Engineer: A methionine on one of the target's helices meets both a loop and the framework of our starting nanobody. The target is large ribosomal subunit protein uL13: MPTYTPKAGDTTRSWYVIDASDVVLGRLASAAATLLRGKHKPTFTPNVDGGDFVIVINADKIAVSGDKLTKKFAYRHSGYPGGLRKRTIGELLEKHPTRVVENAIIGMLPHNKLGRQIQKKLKVYAGPDHPHAAQQPIPFEIKQVAQ

The nanobody, numbered sequentially rather than by an antibody scheme, starts as: QVQLQESGGGLVQAGGSLRLSCAASGNTDGILMTGWYRQAPGKERELVASILFDGSTNYADSVKGRFTISRDNAKNTVYLQMNSLKPEDTAVYYCAALVLYEDDDDDDYFGAYQYWGQGTQVTVSS

The predicted pose of the binder on its target:
């Protein structure tokens, strides 16, 4: 017999830190989104922000497929005022690693008012350091699944 | 800008299968992620499955093991294979593409837009 007793209004939030070094972006983004939404908690409710804070470090060391990096470009939102501007996702990762990782994670969150609240709990850093030591974040390890 | 055209929806009996297609056209080279979302009447739109530019996939728990997202880069088309369909899967299914961009005139400006298709109805009869 299960002994679980749901608790109304579980608003206690943990802080997690994920090291992005050599982690495939999709796996990192899926794990971070799960923690941010609170889907790892038995009290998860899809219309309530019961999730946790997530720190991502070493975003500049994220792993991606090499072939697909050279085939993807980002275009300017205003078209081509100074001519055609092509950037691969790899070039964007070099220039804006935190923003690429952020957007991959945000893309897995709800696209509504709740999702905009949830994304405020995401903190992404290019290098190994972050300013949240006082929160005593819990290291979160991404499962390495071969192939 | 990116245009998305869904196809493949329709009426199917419970236990059946459908394959949705999402053909992308326009400036597709900046797509970071393509996903399938669904919205049942009176409910919020929810992510069903997504595929990142590097091939990594993600699924909602309610569809894991039944749905498969895939991509054909030559056709700029993303597919959602839906097997073992249930009445609860009845919804309008939307394709969405998350596109990243950079402003040449402002090196600090980095943006993302979510482009949406028109939607395709999937109805699963009991």
């Amino acid at each position: 017999m299960p002994t679980y007793t749901p608790k109304a209004g579980d608003t206690t939030r943990s802080w997690y830190v994920i090291d992005a070094s050599d982690v495939v972006l999709g796996r990192l983004a899926s794990a971070a989104a799960t923690l941010l939404r609170g889907k790892h908690k038995p009290t998860f409710t899809p219309n309530v922000d019961g999730g946790d804070f997530v720190i991502v470090i070493n975003a500049d060391k994220i792993a991606v497929s090499g072939d697909k990096l050279t085939k993807k470009f980002a275009y300017r939102h205003s078209g081509y005022p100074g001519g055609l501007r092509k950037r691969t996702i790899g070039e964007l990762l070099e220039k804006h690693p935190t923003r690429v990782v952020e957007n991959a994670i945000i893309g897995m969150l709800p696209h509504n008012k709740l999702g905009r609240q949830i994304q405020k709990k995401l903190k992404v850093y290019a290098g190994p350091d972050h300013p949240h030591a006082a929160q005593q974040p819990i290291p979160f390890e991404i499962k390495q699944v071969a192939q | 800008q990116v245009q998305l055209q869904e196809s493949g929806g329709g009426l199917v009996q419970a236990g059946g299968s459908l394959r949705l297609s999402c053909a992308a056209s326009g400036n597709t080279d900046g797509i970071l992620m393509t996903g399938w979302y669904r919205q049942a009447p009176g409910k919020e739109r929810e992510l069903v499955a997504s595929i990142l530019f590097d091939g990594s996939t993600n699924y909602a728990d309610s569809v894991k093991g039944r749905f498969t997202i895939s991509r054909d880069n030559a056709k700029n088309t993303v597919y959602l294979q839906m097997n073992s369909l249930k009445p609860e899967d009845t919804a309008v299914y939307y394709c969405a593409a998350l596109v990243l961009y950079e402003d040449d005139d402002d090196d600090d400006y980095f943006g993302a837009y979510q482009y949406w298709g028109q939607g395709t109805q999937v109805t699963v009869s009991s």

Analyst: That methionine is the target's M108, contacted by the binder's M33 and L47. Every structure and binding outcome here is computed, not measured. Each trial is compared with the template, the best design so far.

Engineer: How does L52->N in CDR2 change binding?

Analyst: It is predicted to erode binding severely. The binder's L52 rests against the target's L25, whereas the asparagine variant has no reliable placement. A polar amide probably suits that greasy neighbor poorly.

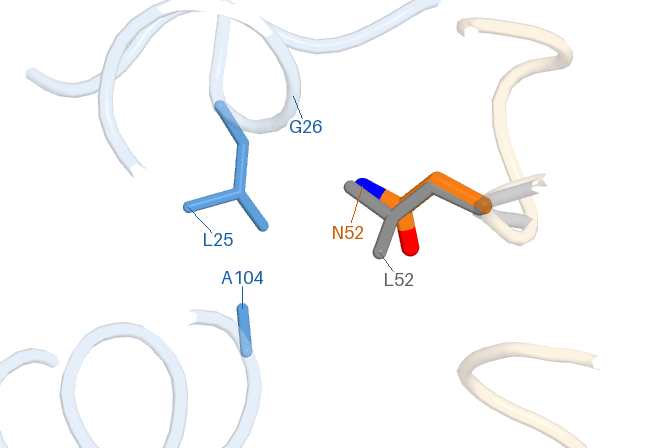
L52->N laid onto the template's pose near target L25, G26 and A104, with the old side chain gray, the new one orange and target residues blue. Only one of the repeated predictions is pictured each time, with dashes for its possible hydrogen bonds; only those that persist from model to model count as bonds in the text.

Engineer: What would you expect N58->L, also in CDR2, to do?

Analyst: Probably strengthen binding, and this variant becomes the template. It trades a hydrogen bond to the target's S30 for contact with M108, a natural partner for leucine. The pose also shifts: the binder's N27 reaches target K86, while its D29 meets T88 and forms a salt bridge with R76. The benefit may therefore be partly indirect.

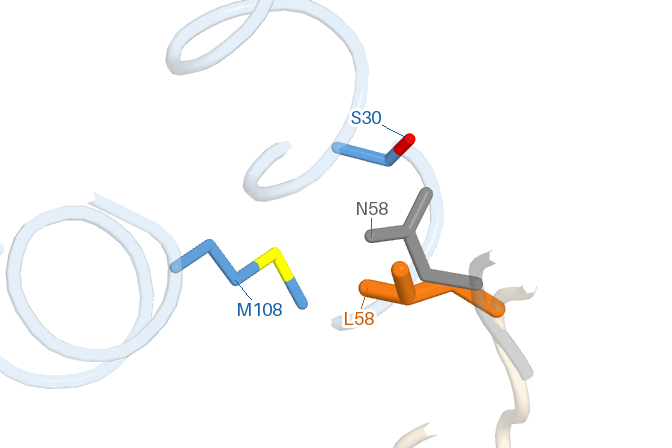
N58->L with target S30 and M108.

Engineer: What's the verdict on L100->Y in CDR3?

Analyst: Very unfavorable, with far weaker predicted binding. The leucine nestles among the target's I89, L92, V100 and N103. Tyrosine yields no dependable pose, perhaps because its ring is too bulky for this mostly hydrophobic patch.

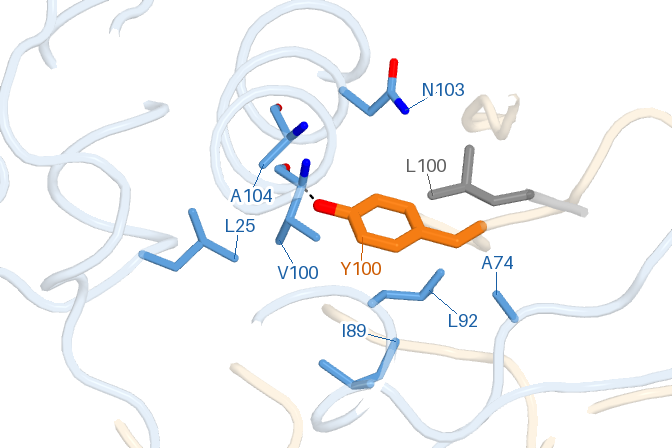
L100->Y with target residues including I89, L92, V100 and N103.

Engineer: Is the effect of L100->F on affinity positive, negative or null?

Analyst: Strongly negative, as modelled. Phenylalanine keeps the target's L92, V100 and N103 but loses I89. The pose moves, and despite new contacts elsewhere, those that CDR1 gained with N58->L disappear. Both aromatics fare badly, which points to ring shape or size rather than tyrosine's hydroxyl alone.

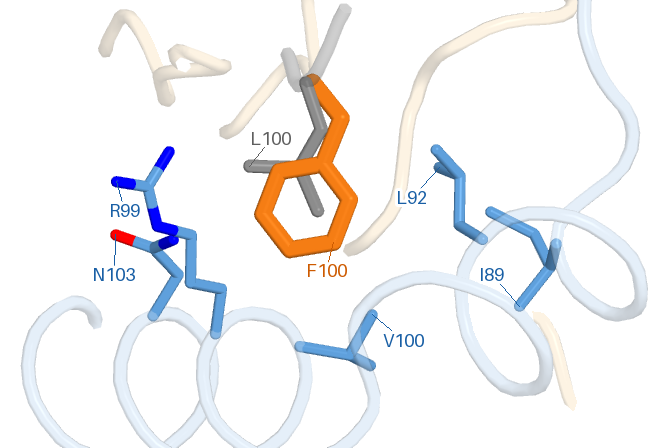
L100->F with target I89, L92, R99, V100 and N103.

Engineer: How does G30->L in CDR1 change things?

Analyst: It erodes predicted binding. The glycine only grazes the target's R87 and I89, while leucine lies against T88 and I89. Some packing appears elsewhere, but the binder's N27 loses K86, and its D29 loses R76 and T88. Making room for a side chain may disturb the loop.

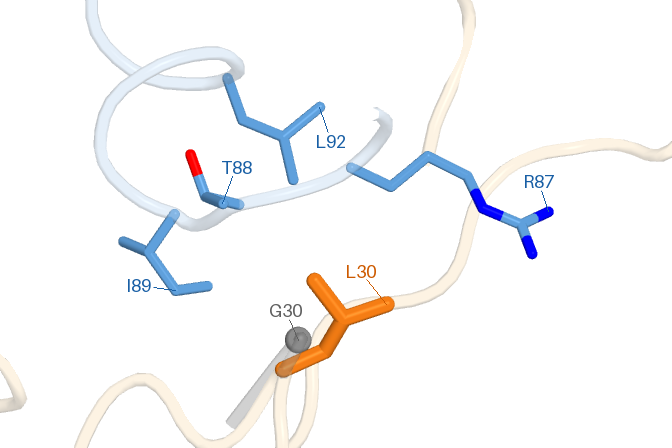
G30->L with target R87, T88, I89 and L92.

Engineer: And what do you expect from G30->T?

Analyst: Probably weaker binding. Threonine brushes the target's R87 and I89 as lightly as glycine does, and the same N27 and D29 contacts go, despite gains elsewhere. With both substitutions costing those contacts, this loop seems to need glycine's small size or flexibility.

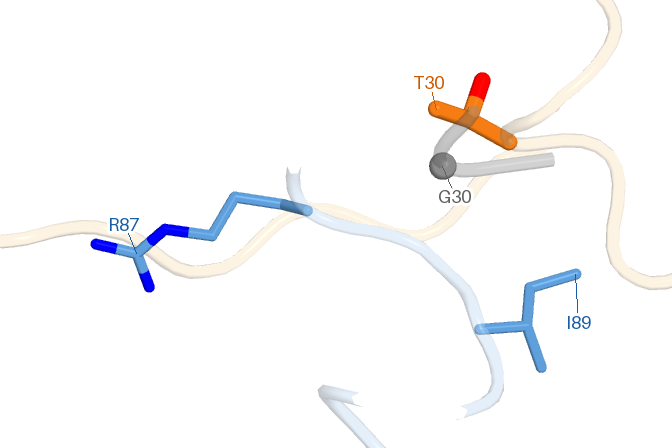
G30->T with target R87 and I89.

Engineer: What's the verdict on D54->H in CDR2?

Analyst: Highly unfavorable: binding is computed to be much weaker. The aspartate skims the target's V24, L25, V64 and K68, and the histidine variant finds no convincing pose. Losing a negative charge near K68 could matter, but such light contacts do not explain so large a drop.

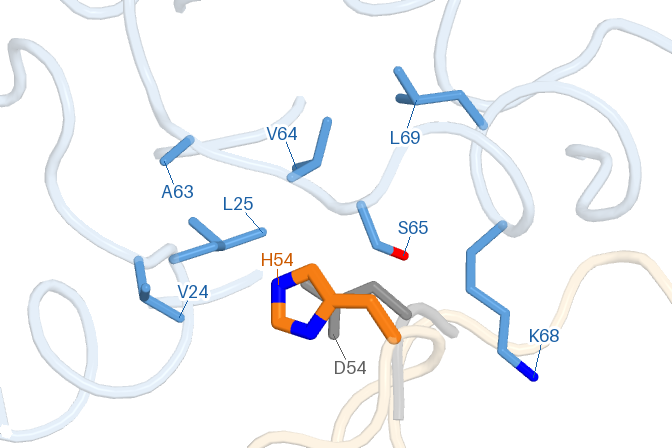
D54->H with target residues including V24, L25, V64, S65 and K68.

Engineer: Back at position 52, is L52->T positive, negative or null?

Analyst: Sharply negative in the prediction. Leucine presses against the target's L25 and G26, but threonine merely brushes V24 and G26. The binder's L32 also loses target N103, among other shifts. Taken with asparagine, this suggests that the position needs leucine's hydrophobic reach.

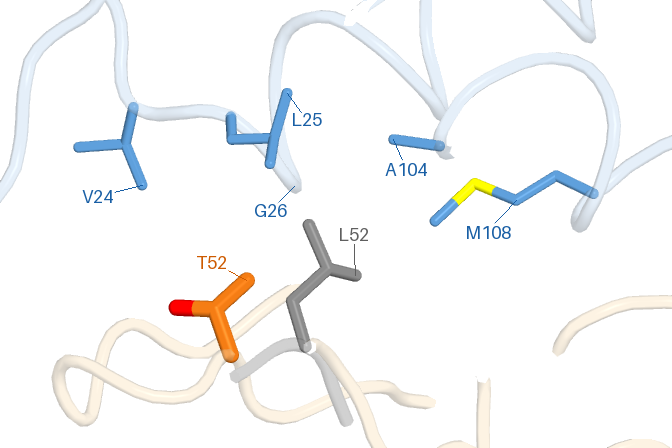
L52->T with target V24, L25, G26, A104 and M108.

Engineer: Briefly, what does D105->Y in CDR3 do?

Analyst: It lowers the expected binding strength. The aspartate has no lasting target contact, and tyrosine makes only glancing contact with the target's G82 and G83. Meanwhile the binder's D29 loses R76 and T88. Removing an acid may hurt against this basic protein, though the local contacts offer no clear cause.

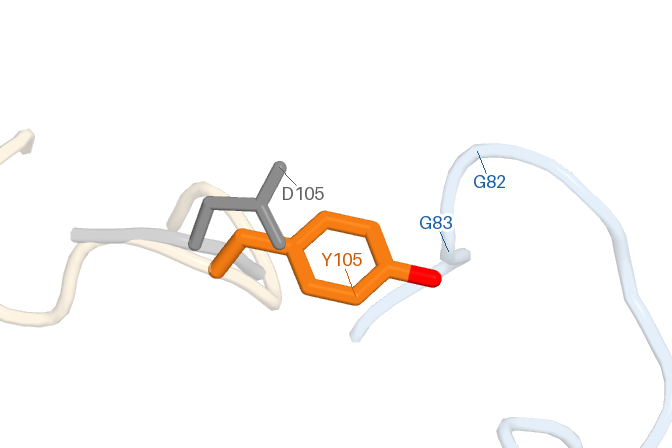
D105->Y with target G82 and G83.

Engineer: Would you expect F110->Y, further along CDR3, to affect binding?

Analyst: It would probably weaken it. Phenylalanine lies against the target's L92, H96 and R99, and tyrosine retains only R99. The binder's D29 also loses T88. The added hydroxyl plausibly keeps the ring from settling against L92 and H96.

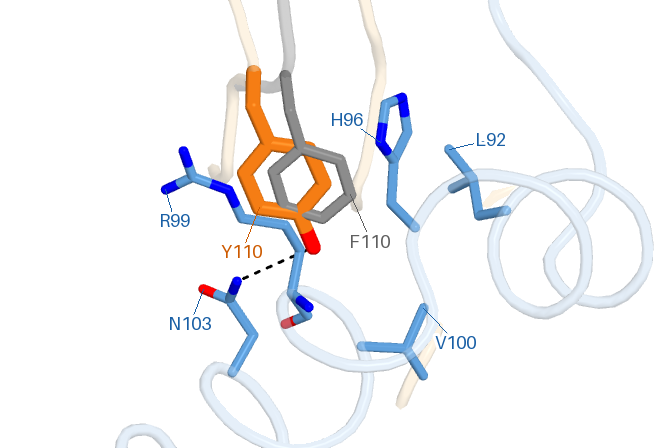
F110->Y with target L92, H96, R99, V100 and N103.

Engineer: Your verdict on S50->D in CDR2?

Analyst: Unfavorable, with a large predicted loss. Serine sits at the edge of the target's M108, and with aspartate the complex cannot be placed with confidence. Burying a charge beside methionine is probably costly, even on a basic target.

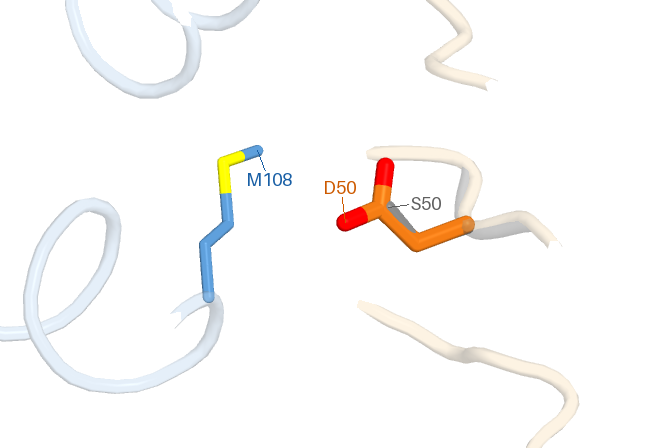
S50->D laid onto the template's pose beside target M108.

Engineer: Is Y101->R in CDR3 positive, negative or null for affinity?

Analyst: Positive in the model, so it joins N58->L in the template. Tyrosine hardly reaches the target's L92, whereas arginine lies along K86. The binder's F53 gains target A74 and its N73 gains target F73, although L100 loses L92. Arginine and lysine share a charge, so the benefit more likely comes from their aliphatic stems or the adjustments elsewhere.

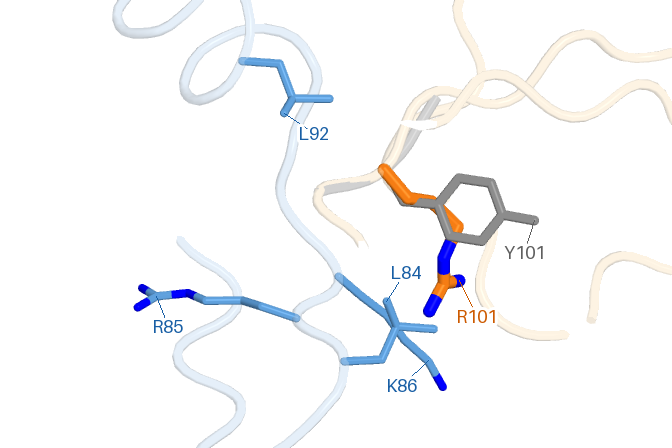
Y101->R with target L84, R85, K86 and L92.

Engineer: How does F53->Y in CDR2 change binding?

Analyst: It leaves predicted binding about as is, and the template stays. Phenylalanine contacts the target's L25, V64, A74 and I89. Tyrosine keeps L25 and I89, while the binder's N73 loses target F73. The retained hydrophobic contacts may be enough for either ring.

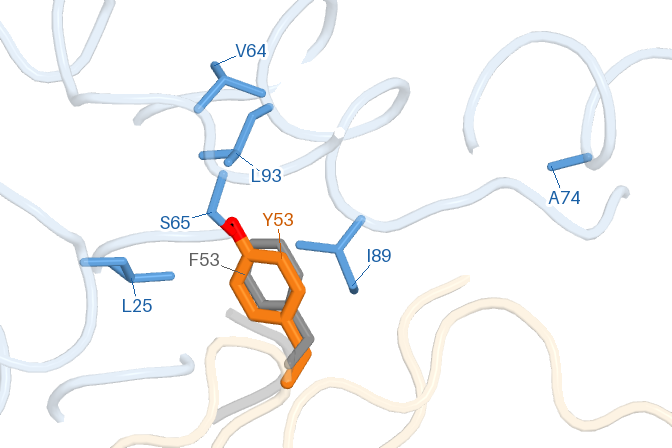
F53->Y with target residues including L25, V64, A74 and I89.

Engineer: What do you expect of S56->Y in the same loop?

Analyst: Probably stronger binding, and it is carried into the template. Serine contacts the target's G26, and tyrosine keeps that while extending to R27. A flat ring can lie well over glycine and along arginine, which likely accounts for the gain.

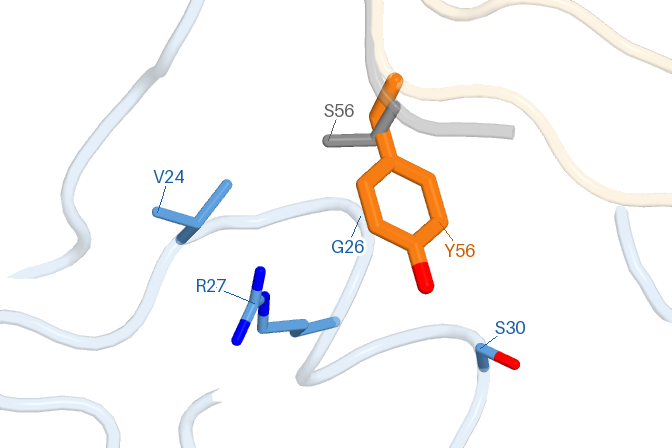
S56->Y with target V24, G26, R27 and S30.

Engineer: What's the verdict on D54->S?

Analyst: Heavily unfavorable for modelled binding. In this template, the aspartate sits against the target's V64 and S65, hydrogen bonding to the backbone and side chain of S65. The serine variant has no trustworthy pose. Since both a larger and a smaller replacement fare badly, the carboxylate itself seems important.

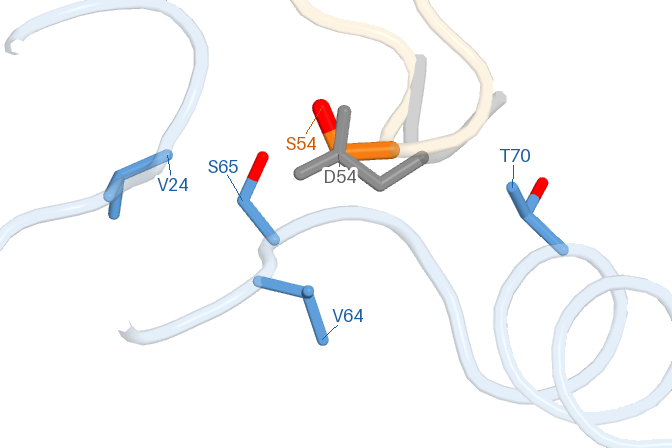
D54->S laid onto the template's pose near target V24, V64, S65 and T70.

Engineer: Is E102->M in CDR3 positive, negative or null?

Analyst: Essentially null by prediction, so the template keeps glutamate. That residue forms salt bridges with the target's R87 and K95 and a hydrogen bond with H96, and it contacts L92. Methionine gives up the polar bonds but nestles against the same residues. The binder's F110 gains L92, while F53 loses L25 and D104 loses its packing with R85. Nonpolar contact apparently makes up for the lost charge.

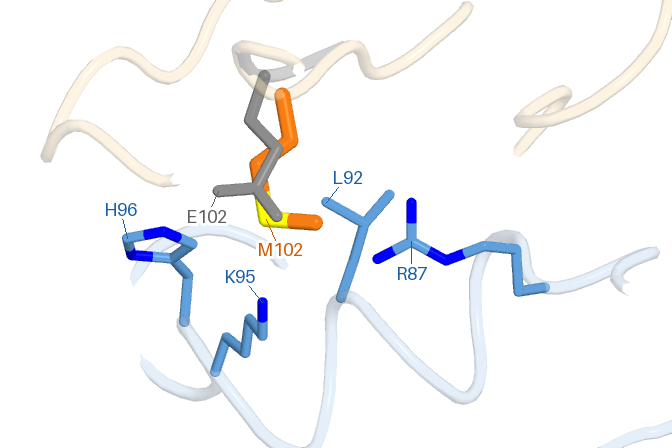
E102->M with target R87, L92, K95 and H96.

Engineer: Which design comes out best overall?

Analyst: The one carrying N58->L + Y101->R + S56->Y. It is predicted to bind far better than the start, with a confidently modelled interface. Its sequence is: QVQLQESGGGLVQAGGSLRLSCAASGNTDGILMTGWYRQAPGKERELVASILFDGYTLYADSVKGRFTISRDNAKNTVYLQMNSLKPEDTAVYYCAALVLREDDDDDDYFGAYQYWGQGTQVTVSS

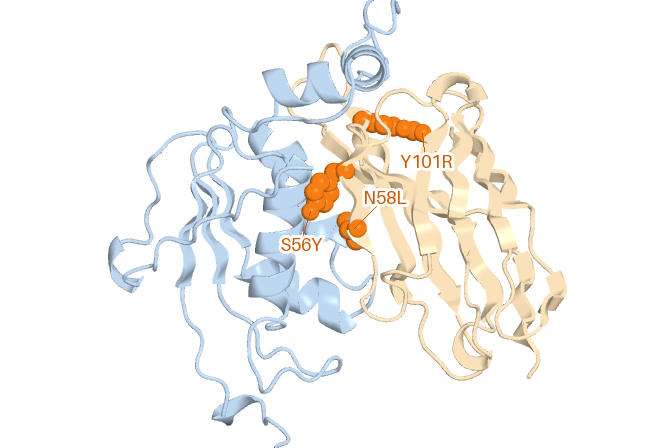
The final complex, with the target pale blue, the binder pale orange and side chains that differ from the start as orange spheres.

Engineer: So what does this target want from a binder?

Analyst: The predictions favor a closely fitted hydrophobic center. On the binder, that means leucine at 52 against the target's L25 and M108, leucine at 58 against M108, and leucine at 100 against I89, V100 and N103. Either phenylalanine or tyrosine serves at 53, while 110 prefers phenylalanine beside H96 and R99.

Around that center, they favor aspartate at 54 for the target's S65, tyrosine at 56 over G26 and R27, and glycine at 30, whose backbone hydrogen bonds with R87 in the final model. Arginine is preferred to tyrosine at 101, though its K86 contact does not stand out in that model. Position 102 accepts glutamate or methionine, so a salt bridge is not automatically worth more than packing.

The changes to avoid, on these predictions, are small polar residues at 52, aromatic rings at 100, leucine or threonine at 30, an acid at 50 beside the target's M108, histidine or serine at 54, and tyrosine at 105 or 110.